Interviewer: What is the target, and what are we starting from?

Designer: It is a ThiS family protein from Thalassoglobus; ThiS proteins are small sulfur carriers in thiamine biosynthesis, with a C-terminal tail ending in two glycines. The binder is a nanobody. Nothing here was measured in a laboratory: the structures and the effects on binding are all computed predictions.

Interviewer: Here are the two sequences, each numbered straight along its chain, without a special antibody scheme.
Target: MPQIKVEFFGVPRLKAKVPFTHVEAGNVTEMLNALVREVPEFTQACVDEGQLSSECLLSINGVQFTRDVSTPLREGDEVLILSADVGG
Starting nanobody: QVQLQESGGGLVQPGGSLRLSCAASGRIFNRYGDSWFRQAPGKEREFVAVAYRRSGEPFYADSVQGRFTVSRDDAKNTVYLQMNSLKPEDTAVYYCAILEQLTDTTFKAYWGQGTQVTVSA

Structure prediction before any mutation:
């Protein structure tokens, strides 16, 4: 299982109550499932039925931006979980 | 096609200020937001700031909160990063990225070439 560093910023950071954590995951879905145990208040607020809330945005390695939970992850990836644009 | 060019970098002393600019040429149809990242030698690119098109408040990394300000001038198609109270730890190549939303869950980022900021006594 790939080892992933997950960093939290903005509202995700307030919910996670830690600046980062590490999980083993081969894609974003598996990452979110692993985060249930590590940062339960974040997942309660930001993840619903395996989907990331539209209030969050992911950046993978500071290059790819996505909310698609099927996105693959590889050993050593760094995933940033950011507050998203919630205007409207 | 869209091209971005950062400018405004340079050498400054600790405590100094710089204003970075990122000029975009070309059209971005569903512009979601504008962001800044930076990369120091030997490190991964890290998040600095983002300003979304629809929400009113920019969002910043902890290490720059209160010192850096993002703004933009839509008439000039330009994004700015005002950097105050600079520290040696801010030394990096700074990249702007303009985000286009393609679908509810997918995005495209347009990146500039970067501008060097060096903070040294």
């Amino acid at each position: 299982m790939p080892q992933i560093k997950v960093e939290f910023f903005g509202v995700p950071r307030l919910k996670a109550k830690v600046p980062f954590t590490h999980v083993e995951a081969g894609n974003v879905t598996e990452m979110l499932n692993a985060l249930v145990r590590e940062v339960p208040e974040f997942t309660q607020a930001c993840v619903d039925e395996g989907q990331l809330s539209s209030e969050c945005l992911l950046s993978i390695n500071g290059v790819q931006f996505t909310r698609d939970v099927s996105t693959p992850l590889r050993e050593g990836d760094e995933v940033l979980i950011l507050s998203a644009d919630v205007g409207g | 096609q869209v091209q971005l060019q950062e400018s405004g970098g340079g050498l400054v002393q600790p405590g100094g200020s710089l204003r970075l600019s990122c000029a975009a040429s070309g059209r971005i149809f569903n512009r979601y937001g504008d962001s800044w990242f930076r990369q120091a030698p030997g490190k991964e690119r890290e998040f600095v700031a983002v300003a979304y098109r629809r929400s009113g408040e920019p969002f910043y990394a902890d290490s720059v909160q209160g010192r850096f300000t993002v703004s933009r001038d839509d008439a000039k198609n330009t994004v700015y990063l005002q950097m105050n109270s600079l520290k040696p730890e801010d030394t990096a190549v700074y990249y702007c990225a303009i985000l286009e939303q393609l679908t509810d869950t997918t995005f495209k980022a347009y990146w500039g070439q970067g501008t060097q900021v060096t903070v040294s006594a």
What does the site look like?

Designer: It has three parts. A greasy patch on the target's strands includes F9, L57, F65, L80 and L82. Beside it lie R67 and D68, which the binder's CDR3 meets through backbone hydrogen bonds. Then comes the tail, from A84 to G88, with the acidic D85 facing CDR1 and CDR2. In the starting model, F37, F47, L99, F107 and W111 of the binder cover the patch, Y32 and Y52 sit over the tail, and D62 forms a salt bridge with the target's R13.

Interviewer: Take S35D with L99N first. What did those residues do?

Designer: S35, in CDR1, only grazes the target's F65, while L99, in CDR3, packs against it. The variant scores far below the parent, which stays as it is. The model finds no reliable placement for either new side chain, so there are no new contacts to read. A likely reason is that a charged and a polar group suit the greasy surroundings of F65 poorly.

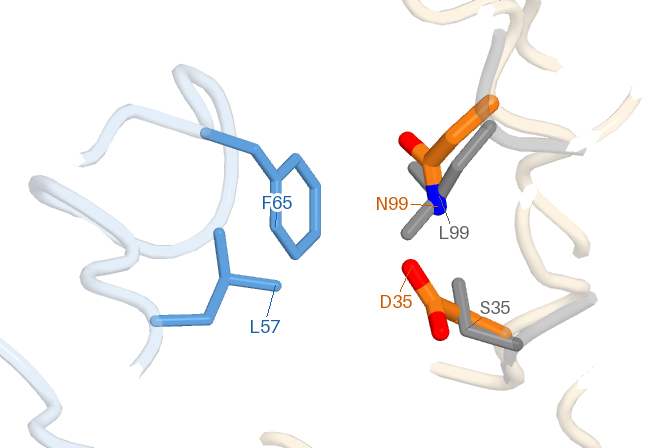
Close-up of L99N and S35D laid onto the earlier design's pose near the target's L57 and F65, with old side chains gray, new ones orange and target residues blue. Only one of the repeated predictions is pictured each time, with dashes for its possible hydrogen bonds; only those that persist from model to model count as bonds in the text.

Interviewer: Next, Y32H with Y52R, over the tail.

Designer: The side chain of Y32, in CDR1, hydrogen-bonds to the backbone of D85 and packs on that residue. Y52, in CDR2, hydrogen-bonds to the backbone of S83 and packs on S83, A84 and D85. Together the mutations are predicted to impair binding, so the parent is unchanged. H32 keeps its hydrogen bond and also reaches A84, but R52 is left packing on D85 alone. The lost tyrosine contacts at 52 probably matter, though the pair can't be separated.

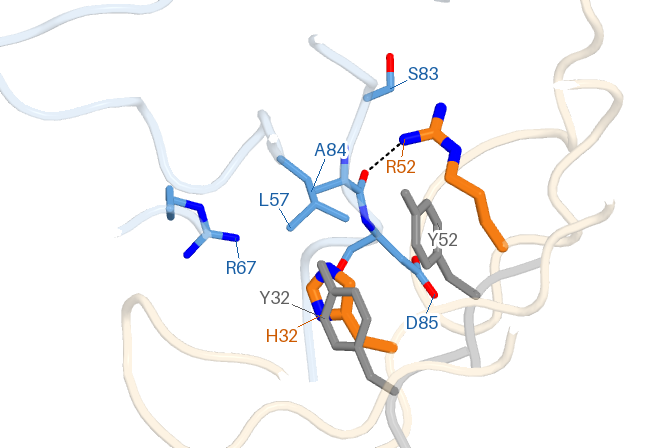
Close-up of Y52R and Y32H near the target's L57, R67, S83, A84 and D85.

Interviewer: Then two CDR3 mutations, L99I and T105I.

Designer: L99 packs on F65. T105 packs on R67 and D68, and its backbone hydrogen-bonds to T66, R67 and D68. This variant scores above the parent, and both mutations are carried forward. The two isoleucines keep those same contacts, while F47 now also reaches L80 and F107 reaches R67. The extra greasy surface of I105 may help, but the contacts don't show which mutation matters.

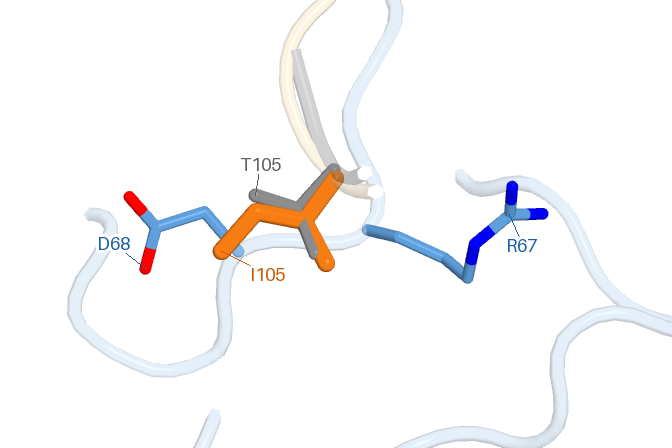
Close-up of T105I beside the target's R67 and D68.

Interviewer: With that parent, what about Y52R and D104P?

Designer: Y52 still holds S83, A84 and D85. D104, in CDR3, offers only a backbone hydrogen bond to R67. The combination is predicted to be strongly damaging, and the parent stays. P104 keeps the backbone bond, whereas R52 again packs only on D85. That points towards position 52, where a flexible charged chain seems a poor stand-in for an aromatic ring.

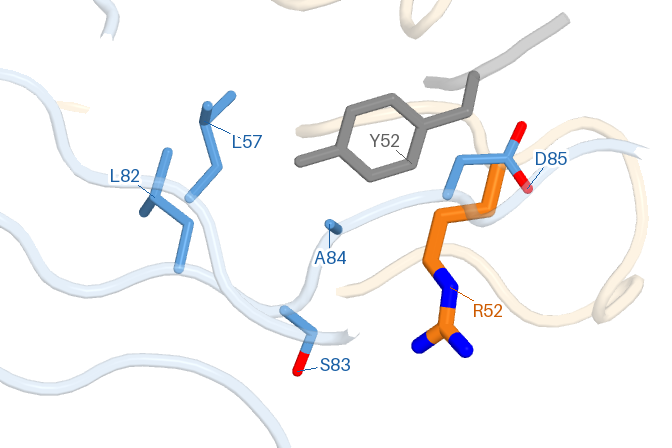
Close-up of Y52R near the target's L57, L82, S83, A84 and D85.

Interviewer: Y32D with I105F?

Designer: Y32 is bonded to the backbone of D85 and packs on it; I105 lies on R67 and D68. The variant is predicted to weaken binding, and it isn't kept. On paper little is lost: D32 still hydrogen-bonds to the backbone of D85, F105 repeats every contact of I105, and only Y52 lets go of A84. One plausible cost is a negative charge placed next to the acidic D85.

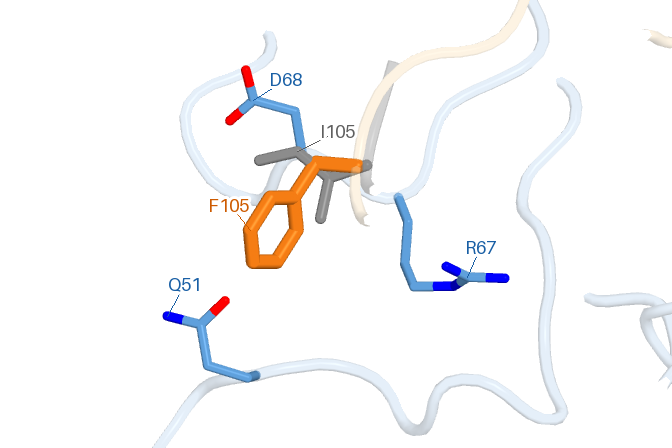
Close-up of I105F near the target's Q51, R67 and D68.

Interviewer: And Y52D with R53H, side by side in CDR2?

Designer: Y52 makes the contacts already described, and R53 merely brushes D85. The pair is predicted to be very harmful, so the parent stands. D52 just skims A84 and D85, H53 has no steady contact, and the neighbouring R54 loses its backbone hydrogen bond to D85. A short acidic side chain probably can't cover what the tyrosine covered, and it brings negative charge towards D85.

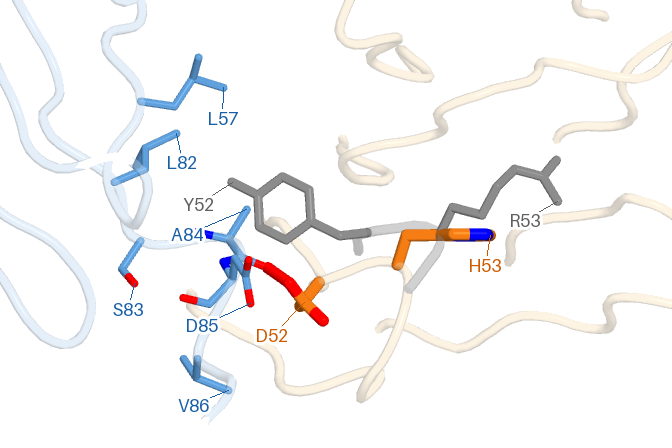
Close-up of Y52D and R53H near the target's L57, L82, S83, A84, D85 and V86.

Interviewer: Y32F is a gentler change. It comes with S55D.

Designer: Y32F removes just the hydroxyl, and with it the side chain's means of hydrogen-bonding to D85. S55, in CDR2, holds D85 through its backbone. Binding is predicted to weaken greatly, and neither mutation is kept. F32 still packs well, on L57, A84 and D85, and D55 keeps the backbone bond. However, D55 puts its negative charge close to that of D85, and repulsion there is a likely part of the loss.

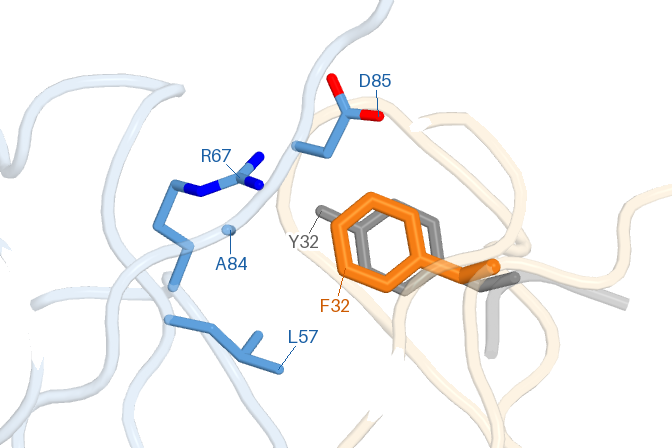
Close-up of Y32F near the target's L57, R67, A84 and D85.

Interviewer: R53I with R54Y?

Designer: R53 only skims D85. R54 bonds to D85 through its backbone and packs on D85 and G87. The double change is predicted to be tolerated, scoring level with the parent, which therefore remains. I53 gains a backbone hydrogen bond to D85, and Y54 keeps the old contacts and adds G88. It seems the arginine charges aren't essential here, perhaps because the backbone does much of the holding.

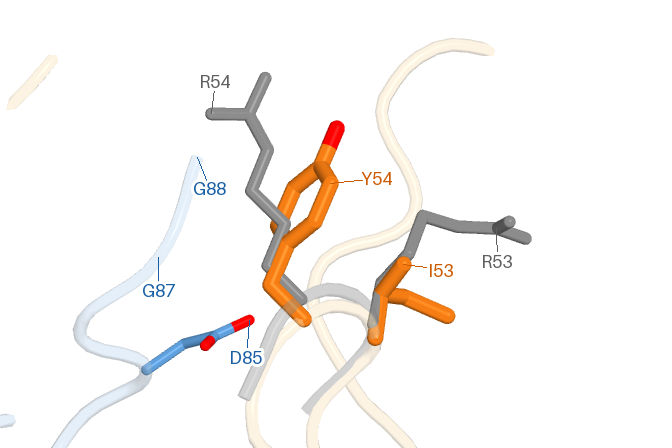
Close-up of R54Y and R53I near the target's D85, G87 and G88.

Interviewer: Back to 32 and 55, now as Y32L and S55Y.

Designer: In the parent, Y32 bonds to and packs on D85, and S55 has its backbone bond to the same residue. The new variant scores far below the parent and is dropped. L32 barely reaches L57 and D85, while Y55 packs on G87 and loses the bond to D85. Leucine has neither the ring nor the polar group of tyrosine, which may explain part of it.

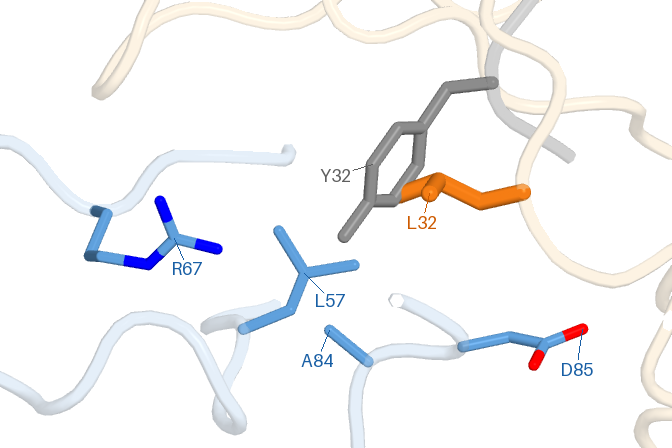
Close-up of Y32L near the target's L57, R67, A84 and D85.

Interviewer: E57Q and P58T are also in CDR2. What do they touch?

Designer: Neither E57 nor P58 has a steady contact with the target. Even so, the pair is predicted to strengthen binding by a large margin, and both mutations join the parent. Q57 lightly touches V86 and T58 touches nothing, but Y32 now also bonds to the backbone of G88 and packs on it, and S55 packs on V86. W111 loses its packing on F65. Removing a negative charge near the acidic tail may help, though the contacts explain only part of so large a gain.

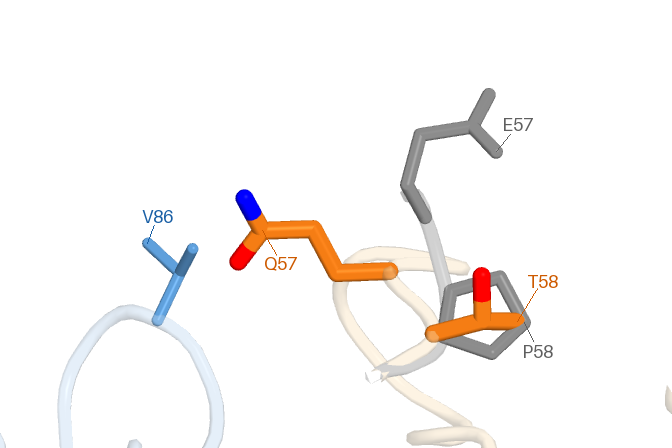
Close-up of E57Q and P58T near the target's V86.

Interviewer: From that parent, Y32R and S55R bring positive charge towards D85.

Designer: Y32 now holds D85 and G88, and S55 bonds to D85 through both backbone and side chain while packing on V86. The arginines are predicted to be severely damaging, and the parent is kept. R32 hydrogen-bonds only to the backbone of G87, and R55 just grazes D85 and V86. Opposite charge alone doesn't seem to make up for the closer contacts that are lost.

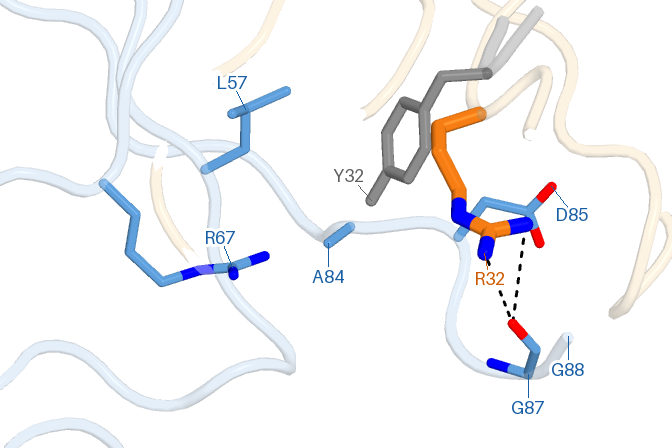
Close-up of Y32R near the target's L57, R67, A84, D85, G87 and G88.

Interviewer: In CDR3, I105K with F107M?

Designer: I105 packs on R67 and D68, and F107 packs on L57, F65, T66 and R67. Together the mutations are predicted to impair binding badly, so they go no further. K105 gains a hydrogen bond to Q51 but no longer packs on D68, and M107 loses T66 and R67. Lysine also sets positive charge beside R67, which is a possible cost.

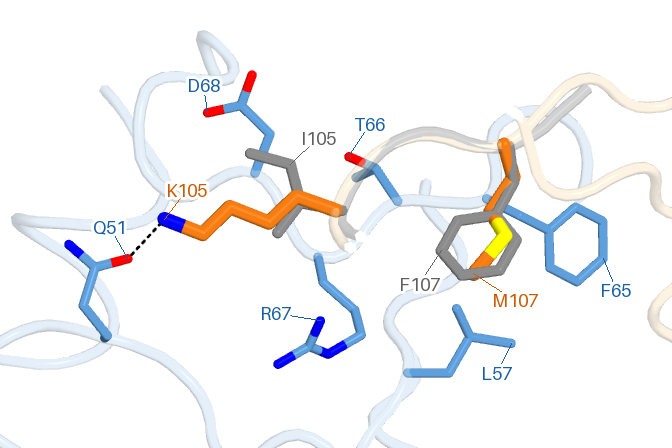
Close-up of I105K and F107M near the target's Q51, L57, F65, T66, R67 and D68.

Interviewer: I99L restores the original leucine, this time with D104P.

Designer: I99 packs on F65, and D104 has its backbone bond to R67. The result is predicted to be harmless, about level with the parent, which stays. Both old contacts survive, A61 now packs on F9, and W111 regains F65. Leucine and isoleucine are similar in size and greasiness, so it makes sense that F65 accepts either.

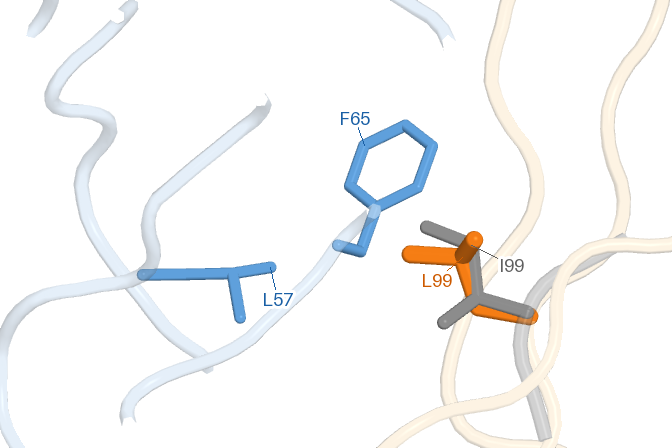
Close-up of I99L near the target's L57 and F65.

Interviewer: Y52R and D104P appear together again, now on the newer parent.

Designer: The old contacts are the familiar ones: Y52 on S83, A84 and D85, and D104 through its backbone to R67. This variant is predicted to bind far more weakly, and the parent is unchanged. R52 keeps the hydrogen bond to S83 this time, yet loses its packing there, and E44 loses its packing on E78. Since D104P was harmless alongside I99L, Y52R is the likelier culprit, and saving the hydrogen bond isn't enough.

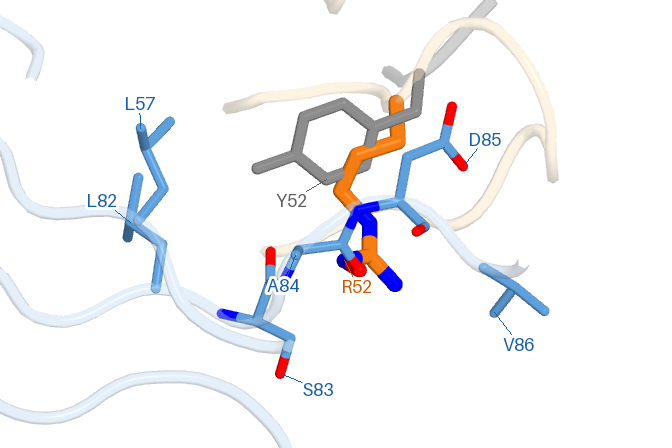
Close-up of Y52R on the newer parent, near the target's L57, L82, S83, A84, D85 and V86.

Interviewer: What about Y52H with F107I?

Designer: Y52 covers S83, A84 and D85, and F107 covers L57, F65, T66 and R67. The predicted effect is a large loss of binding, so neither is carried on. Neither new side chain is placed with confidence, so the contacts can't explain the result. Both replacements are smaller than the originals, which may leave part of the surface uncovered.

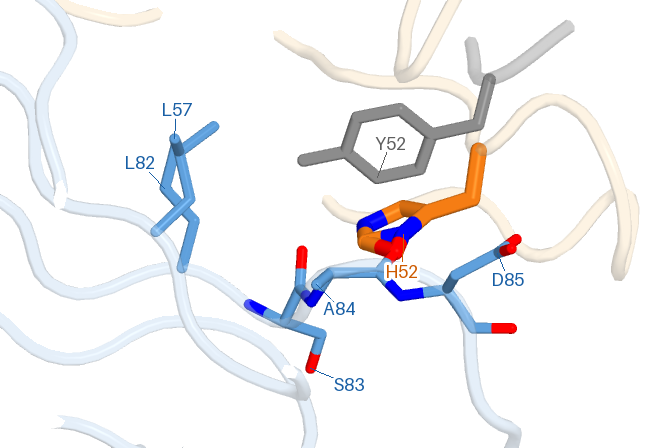
Close-up of Y52H near the target's L57, L82, S83, A84 and D85.

Interviewer: And with phenylalanine at 52, so Y52F with F107I?

Designer: Here the ring at 52 stays and only its hydroxyl goes, while F107 again gives up its ring. The variant still scores far below the parent, which holds. F52 packs on L57 and D85 but loses S83 and A84, I107 loses T66 and R67, and Y32 lets go of G88. It may be that 52 needs its polar group as well as its ring, but F107I could account for some or all of the loss.

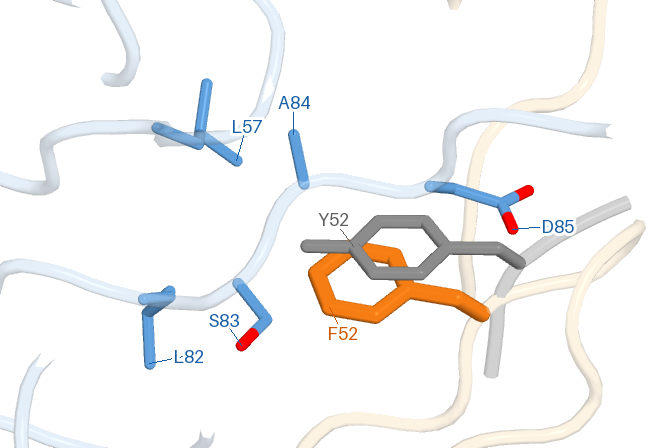
Close-up of Y52F near the target's L57, L82, S83, A84 and D85.

Interviewer: F29P with D104P puts a proline in CDR1 and another in CDR3.

Designer: F29 has no steady contact, and D104 has only its backbone bond to R67. The pair is predicted to be advantageous, and both prolines enter the parent. P29 touches nothing and P104 keeps the bond. A61 packs on F9 and W111 on F65, while F59 loses G10. Those same two gains came with D104P and I99L, which only matched the parent, so the contacts don't explain the improvement.

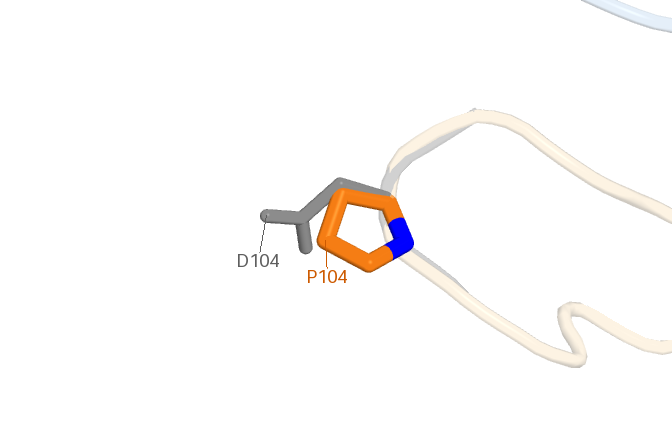
Close-up of D104P, with no target residue near enough to be drawn.

Interviewer: Y32Q with F107V?

Designer: Y32 bonds to the backbones of D85 and G88 and packs on both; F107 spans L57, F65, T66 and R67. The change is predicted to be highly damaging, and the parent survives. Q32 keeps D85 but loses G88, V107 loses T66 and R67, and S55 loses its side-chain bond to D85. Both mutations trade an aromatic ring for something smaller, a likely source of the loss.

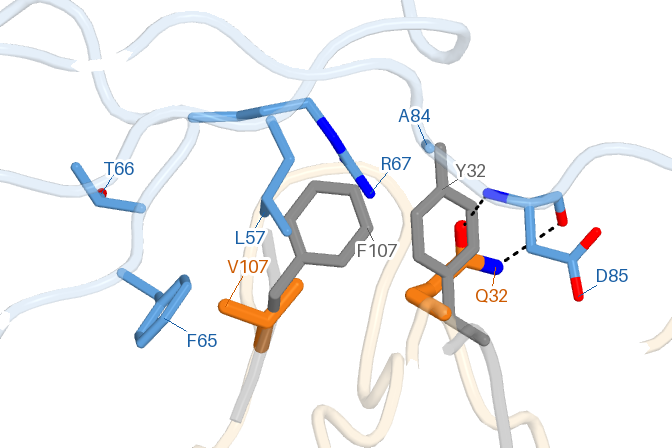
Close-up of Y32Q and F107V, with the old binder laid onto the new pose, near the target's L57, F65, T66, R67, A84 and D85.

Interviewer: So where does the design end up?

Designer: The last parent is the overall best, predicted to bind far better than the starting nanobody. It carries F29P, E57Q, P58T, L99I, D104P and T105I.
Final nanobody: QVQLQESGGGLVQPGGSLRLSCAASGRIPNRYGDSWFRQAPGKEREFVAVAYRRSGQTFYADSVQGRFTVSRDDAKNTVYLQMNSLKPEDTAVYYCAIIEQLTPITFKAYWGQGTQVTVSA

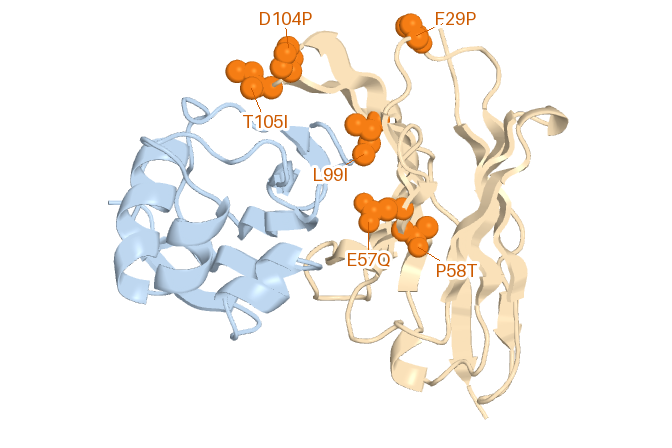
The whole final complex, with the target pale blue, the binder pale orange and the changed side chains as orange spheres.

Interviewer: What does this target want from a binder?

Designer: Over the tail, the predictions favor tyrosine at 32 and 52. Every replacement tried at either position came with a loss, including ones that kept a hydrogen bond or a ring. Each was paired with another mutation, but the case is strongest at 52, where arginine failed beside an otherwise harmless partner. At 55, serine is the safe choice: acidic, aromatic and basic replacements all went with large losses, though always with 32 changed too.

Over the greasy patch, 99 wants leucine or isoleucine, and asparagine there went with a large loss. Phenylalanine at 107 looks worth keeping, since methionine, isoleucine and valine all covered less of the target in the variants whose contacts could be read. At 105, beside R67 and D68, isoleucine is favored; lysine and phenylalanine appeared only in losing pairs.

Interviewer: And what should a designer avoid?

Designer: Avoid adding negative charge near D85, and don't expect positive charge to be a cure. Positions 53 and 54 look more forgiving. The contact list also has limits: E57Q with P58T, and F29P with D104P, are predicted to help although none of the four replaced side chains had a steady hold on the target. Residues at the edge of the interface are worth testing, ideally one at a time, so that each effect can be assigned.